Mutations in a nanobody directed at a Burkholderia gladioli YdaS family helix-turn-helix protein

Target sequence: MDTSLIDIWRSLSRVQREDLAARCGTTANHLRNVAYRLKRCSPGLAVALERETCGRLRCDVLCPDKVDWSYLREGQK

Starting nanobody sequence: QVQLVESGGGLVQAGGSLRLSCAVSGRSSSDYDMGWFRQAPGKEREFVAGIDSNRGTTYVADSAKGRFTISRDNAKNSVYLQMDSLKPEDTALYYCAARLSLPGFDDWREKHMRYWGQGTQVTVSS

Computed backbone of the complex, before any changes:
Amino acid sequence: MDTSLIDIWRSLSRVQREDLAARCGTTANHLRNVAYRLKRCSPGLAVALERETCGRLRCDVLCPDKVDWSYLREGQK
Amino acid sequence: QVQLVESGGGLVQAGGSLRLSCAVSGRSSSDYDMGWFRQAPGKEREFVAGIDSNRGTTYVADSAKGRFTISRDNAKNSVYLQMDSLKPEDTALYYCAARLSLPGFDDWREKHMRYWGQGTQVTVSS
């Protein structure tokens, strides 16, 4: 994984941050808190971030403890 | 939030020219990588031209190099595709699309695009 959420956050303008957050079903403020590790990333947000970044962010990295991601990815084959 | 509306399509003779317009609303076009894709009958949608948000660098697919030019007009919040030397194989539904400029987006893939217009038809008769 070459890209982290905080790297993406810092690369975006305020408007782009709001857009990404809205597409992920959250607010820019919450996304910032997750990026700076002030809040945990929920499984739902982790999936949305992987989707919206086209795999640049990985849900198993963003939310490693709550979901058996290996099992879910194996079923996609 | 971002809405894209294409215009300028139509019927044109081979060798002719058209200018497609993409009006952007809800956000500034300069906050996004903006691109044109096209889909001919029975084919997959393919990249035609793009302009990135950072430096305004333009990219043109090999099939359109030397013939198509993309530009951005920030005052009109619009992106244009100038199509010259049109060929019958350019006949397609042309879509305007937008994406966030994320690290690692090195190429112009349909799956990177998050906002799409409805498309404008270009038909080139021989």

The site comprised a mostly helical stretch of the target from I8 to R23, together with R51 through C54 and R56. The nanobody approached it through CDR1 (R27, D31, Y32) and CDR3 (contacts between positions 100 and 115). Numbering is sequential along each chain and follows no antibody scheme. All structures and binding outcomes here were computed, not measured. Each mutant was made from, and compared with, the best design so far, called the working design.

1. The first mutant changed R to K at position 27 and Y to V at position 32. R27 had rested on target V15, while Y32 had lain against target D19 and hydrogen bonded to it. The mutant ranked lower and could not be placed reliably. Valine lacks both ring and hydroxyl, a plausible cause, although K27 may have contributed.

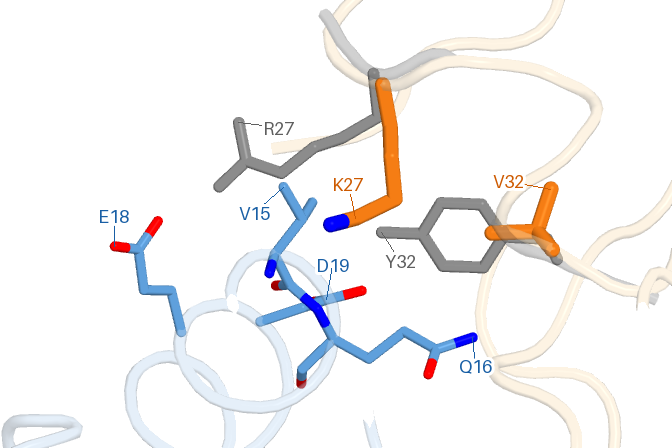
R to K at position 27 and Y to V at position 32, overlaid on the earlier pose, with old side chains gray, new ones orange, and target V15, Q16, E18 and D19 blue. Throughout, dashed lines are the polar contacts of just the one model drawn; some don't hold up in repeat predictions, and the text doesn't count them.

2. L to I at position 100 was paired with K to S at position 111. L100 had contacted target Q16 and L20, and K111 had grazed target C54. Predicted affinity increased, and this became the working design. I100 also reached D19, S111 remained peripheral, and nanobody R27 gained a salt bridge to target E18. Isoleucine's branching may have suited the helix surface, but neither mutation was tested alone.

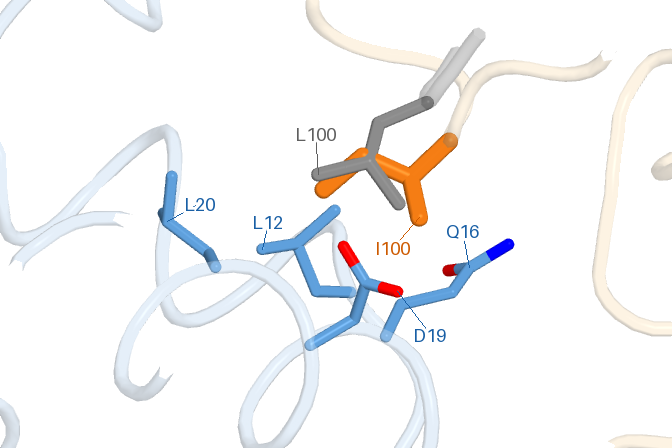
L to I at position 100, with target L12, Q16, D19 and L20.

3. I to L at position 100, beside target Q16, D19 and L20, accompanied F to D at position 105, which had touched target C54. The mutant scored far below the working design, with no dependable pose. Since the starting design had accommodated L100, a charge replacing the hydrophobic ring was the likelier cause.

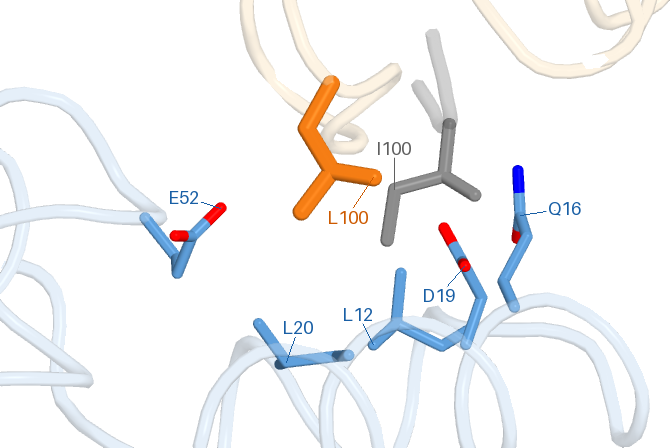
I to L at position 100, with target L12, Q16, D19, L20 and E52.

4. The sole mutation was F to L at position 105, against target C54. This was a better predicted binder and became the working design. L105 kept that contact, and nanobody I100 gained target L12, although the bridge from R27 to target E18 disappeared. A smaller, still hydrophobic side chain may have let the loop settle more comfortably.

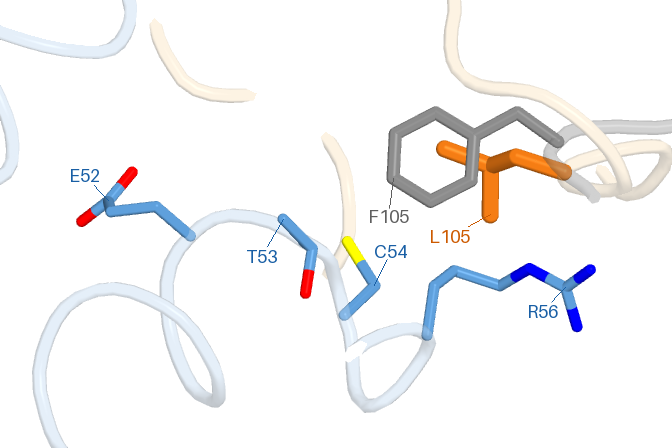
F to L at position 105, with target E52, T53, C54 and R56.

5. Y to T at position 32 was combined with I to L at position 100. Y32 had hydrogen bonded to target D19, and I100 had touched target L12, Q16, D19 and L20. Predicted affinity decreased sharply, and no reliable pose emerged. Threonine's hydroxyl probably fell short of D19, though the reversion to leucine may have added to the loss.

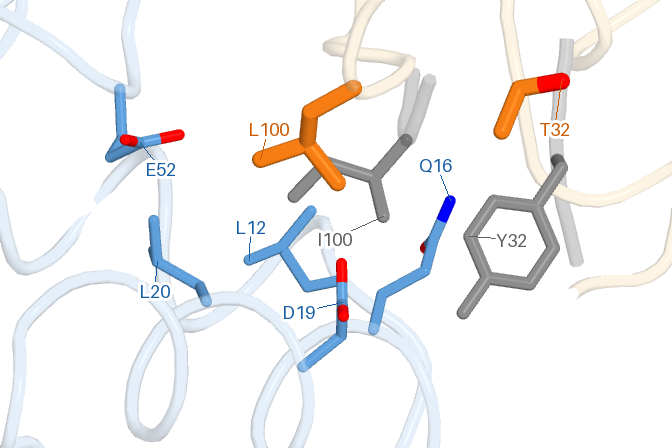
Y to T at position 32 and I to L at position 100, with target L12, Q16, D19 and L20.

6. Next came P to S at position 103 and G to K at position 104. P103 had leaned on target I8 and made a backbone hydrogen bond to target R56, which G104 only skirted. The pair ranked lower. S103 hydrogen bonded to R56 but left I8, K104 made little contact, and nanobody I100 lost target L12. Replacing proline and glycine may have reshaped the loop.

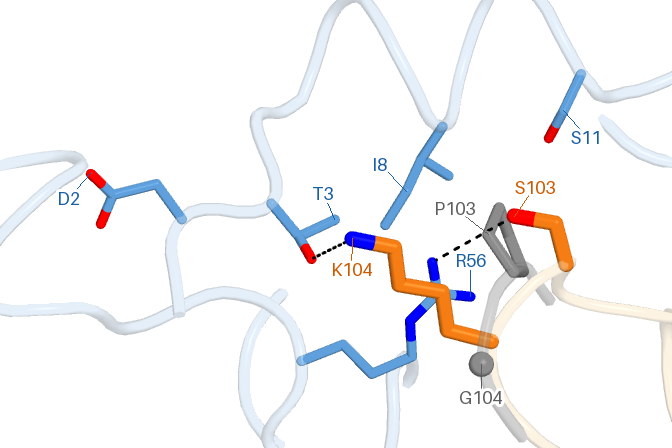
P to S at position 103 and G to K at position 104, with target I8, S11 and R56.

7. P to F at position 103, by target I8 and R56, was joined by Y to H at position 115, a hydrogen bond partner of target D19. The result was a much poorer predicted binder whose position was uncertain. Either crowding at the loop tip or a shorter ring at D19 could have been responsible.

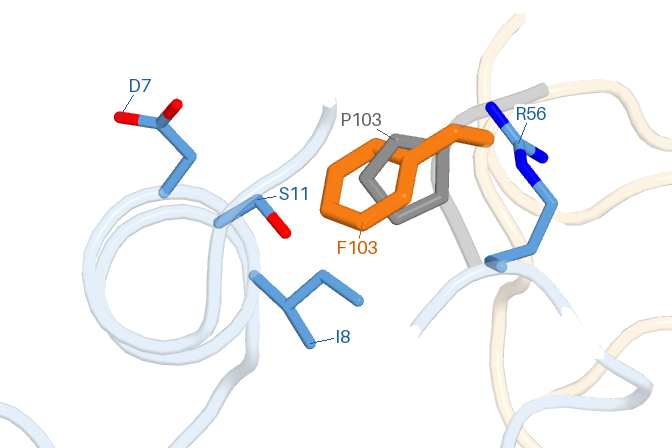
P to F at position 103, with target D7, I8, S11 and R56.

8. H to V at position 112, against target C54, was tested with Y to H at position 115, against target D19. This mutant ranked far lower. V112 still touched C54, and H115 hydrogen bonded to D19 but no longer packed against it. Nanobody R27 and R114 gained contacts without compensating. Tyrosine's larger ring may have mattered, as may the ring lost at 112.

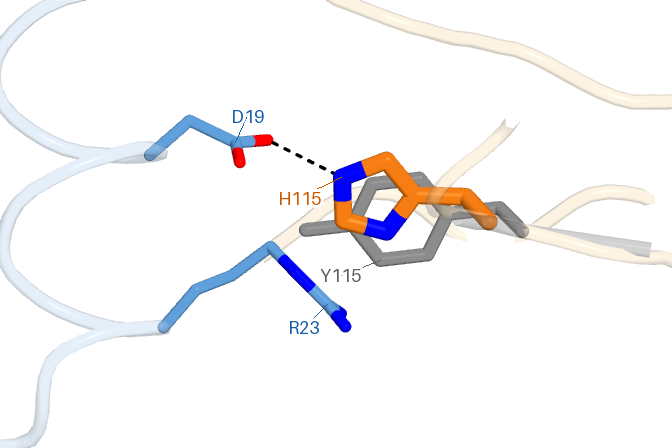
Y to H at position 115, with target D19 and R23.

9. H to L at position 112, beside target C54, came with R to K at position 114. R114 had lain along target R23 despite their like charges, hydrogen bonded to the target R51 backbone and formed a salt bridge with target E52. Predicted affinity decreased greatly. L112 retained C54, and nanobody Y115 gained R23. K114 kept R23 and R51 but missed E52, suggesting that positive charge alone could not replace arginine, although L112 may share the responsibility.

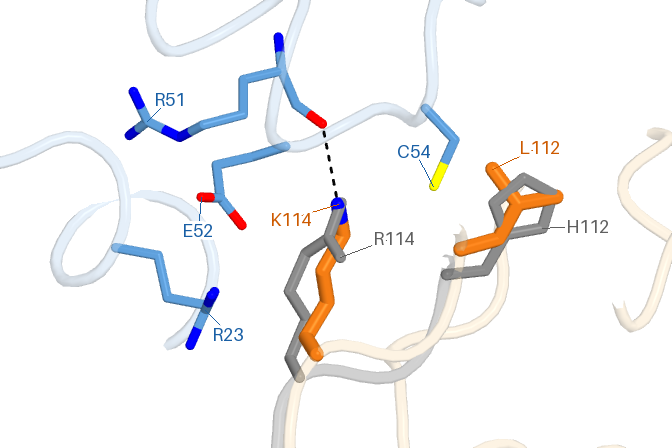
H to L at position 112 and R to K at position 114, with target R23, R51, E52 and C54.

10. The mutations were D to T at position 106, which had lacked steady target contact, and H to F at position 112, against target C54. The mutant scored above the working design and replaced it. F112 stayed on C54, and T106 brushed target R56. A nonpolar ring plausibly suited the cysteine, but the contacts did not separate the two effects.

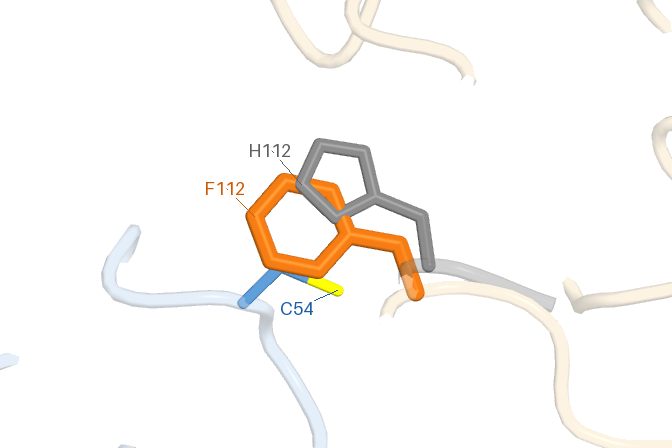
H to F at position 112, with target C54.

11. S to T at position 53, a CDR2 residue just reaching target Q16, accompanied R to S at position 114, which had engaged target R23, R51 and E52. The mutant ranked lower. Nanobody T53 remained marginal. S114 touched and hydrogen bonded to R23, but was presumably too short for the lost R51 and E52 interactions.

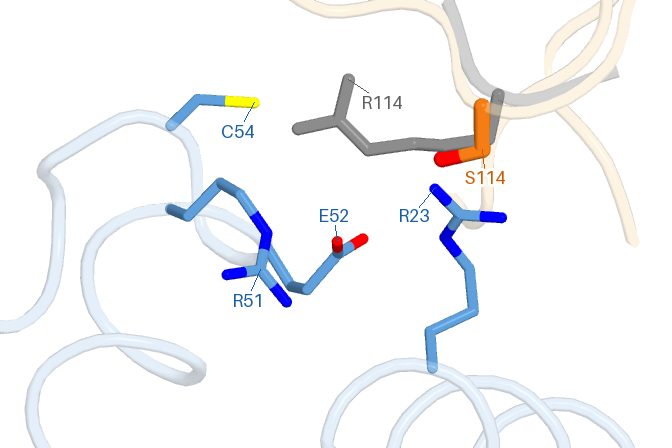
R to S at position 114, with target R23, R51, E52 and C54.

12. E to A at position 110, which had no persistent target contact, was paired with R to S at position 114, by target R23, R51 and E52. Predicted affinity decreased. A110 stayed clear of the target, S114 engaged only R23, and nanobody D31 lost a hydrogen bond to target S13. The repeated decline pointed to the missing arginine.

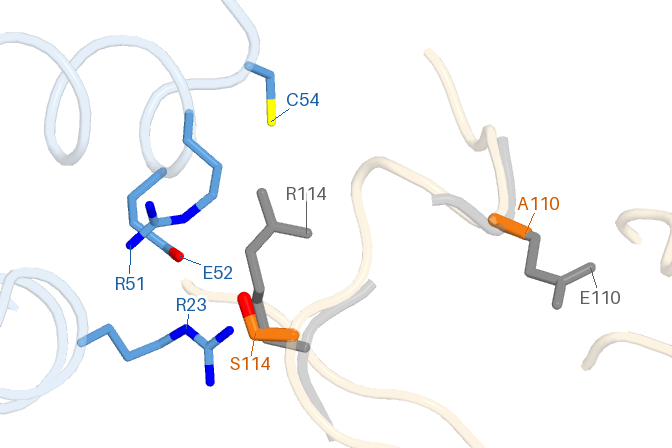
E to A at position 110 and R to S at position 114, with target R23, R51, E52 and C54.

13. L to F at position 105, then touching target C54 and R56, was combined with R to A at position 114, the salt bridge partner of target E52. The mutant scored far below the working design and had no trustworthy pose. Alanine lacks even serine's hydroxyl for R23, and the reversal of mutant 4 probably compounded the loss.

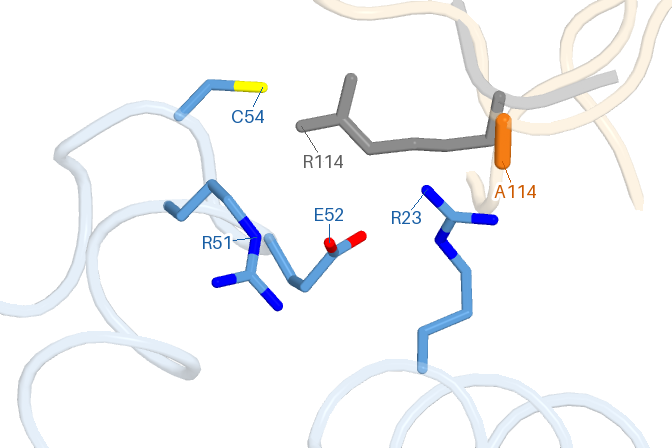
R to A at position 114, with target R23, R51, E52 and C54.

14. D to N at position 33 accompanied S to G at position 101. D33 had made no lasting target contact, and S101 had skimmed target L12 and Q16. This mutant ranked higher and became the working design. Neither position gained contacts. Elsewhere, nanobody R27 bridged to target E18 and R99 hydrogen bonded to the target E52 backbone, while R114 lost its bond to target R51 but lay near its charge. The benefit was probably indirect, perhaps through loop shape.

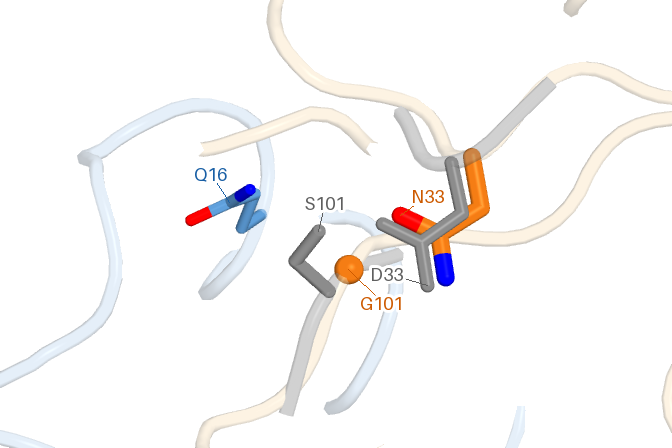
D to N at position 33 and S to G at position 101, with target Q16.

15. L to Q at position 102, against target T53 and R56, was paired with Y to F at position 115, against target D19. Predicted affinity decreased steeply, and the complex could not be modelled with confidence. One mutation made a hydrophobic contact polar and the other removed the hydroxyl available to D19; either might have been the cause.

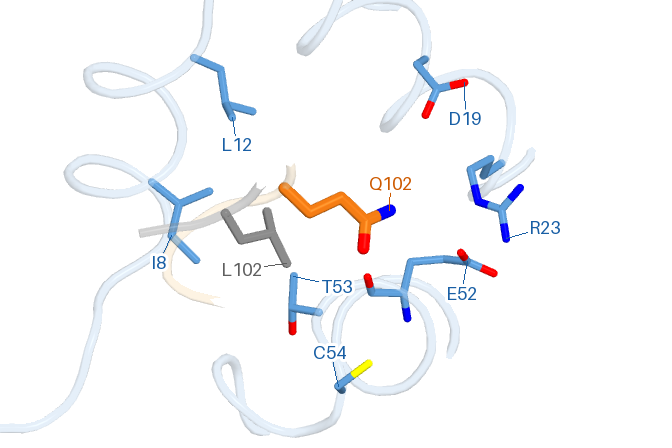
L to Q at position 102, with target I8, L12, E52, T53 and C54.

16. G to D at position 104, at the fringe of target R56, was combined with F to D at position 112, on target C54. The mutant was a far poorer predicted binder. D104 made a backbone hydrogen bond to R56 and D112 still met C54, but nanobody I100 lost target L20, and L102 lost R56. Added charge near the cysteine, or loss of glycine's flexibility, may have displaced the loop.

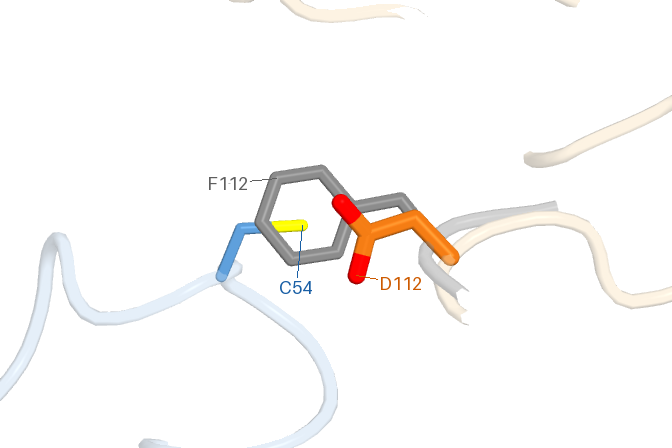
F to D at position 112, with target C54.

The best design overall was mutant 14, which also carried the mutations of mutants 2, 4 and 10. It ranked far higher than the start and had a confidently predicted interface.

Final nanobody sequence: QVQLVESGGGLVQAGGSLRLSCAVSGRSSSDYNMGWFRQAPGKEREFVAGIDSNRGTTYVADSAKGRFTISRDNAKNSVYLQMDSLKPEDTALYYCAARIGLPGLTDWRESFMRYWGQGTQVTVSS

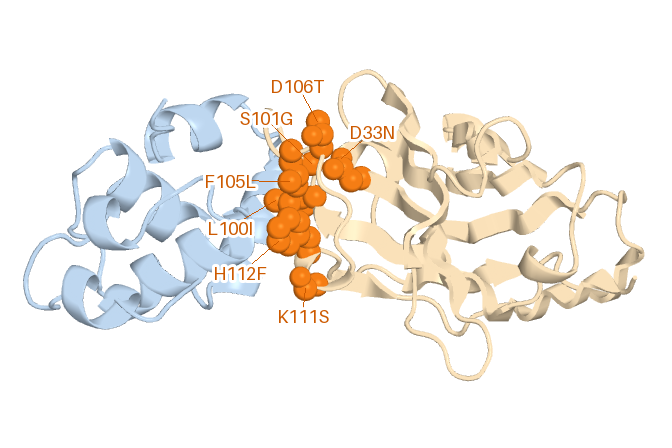
The final complex, with the target pale blue, the nanobody pale orange, and side chains differing from the start as orange spheres.

The predictions favored tyrosines at nanobody positions 32 and 115, each offering a ring and a hydroxyl to target D19, and arginine at 114, spanning target R23 and E52. They favored hydrophobic residues elsewhere in CDR3: I100 against target Q16, D19 and L20, L102 against T53 and R56, and L105 and F112 against C54. Nanobody R27 and D31 held the target helix around V15 to E18, while P103 and G104 formed the loop tip near R56. Because most mutations came in pairs, only the preference for leucine over phenylalanine at 105 was established in isolation. With that caution, the predictions favored keeping both tyrosines and R114, and avoiding aspartate beside target C54, a polar residue at 102, and substitutions at the proline and glycine tip.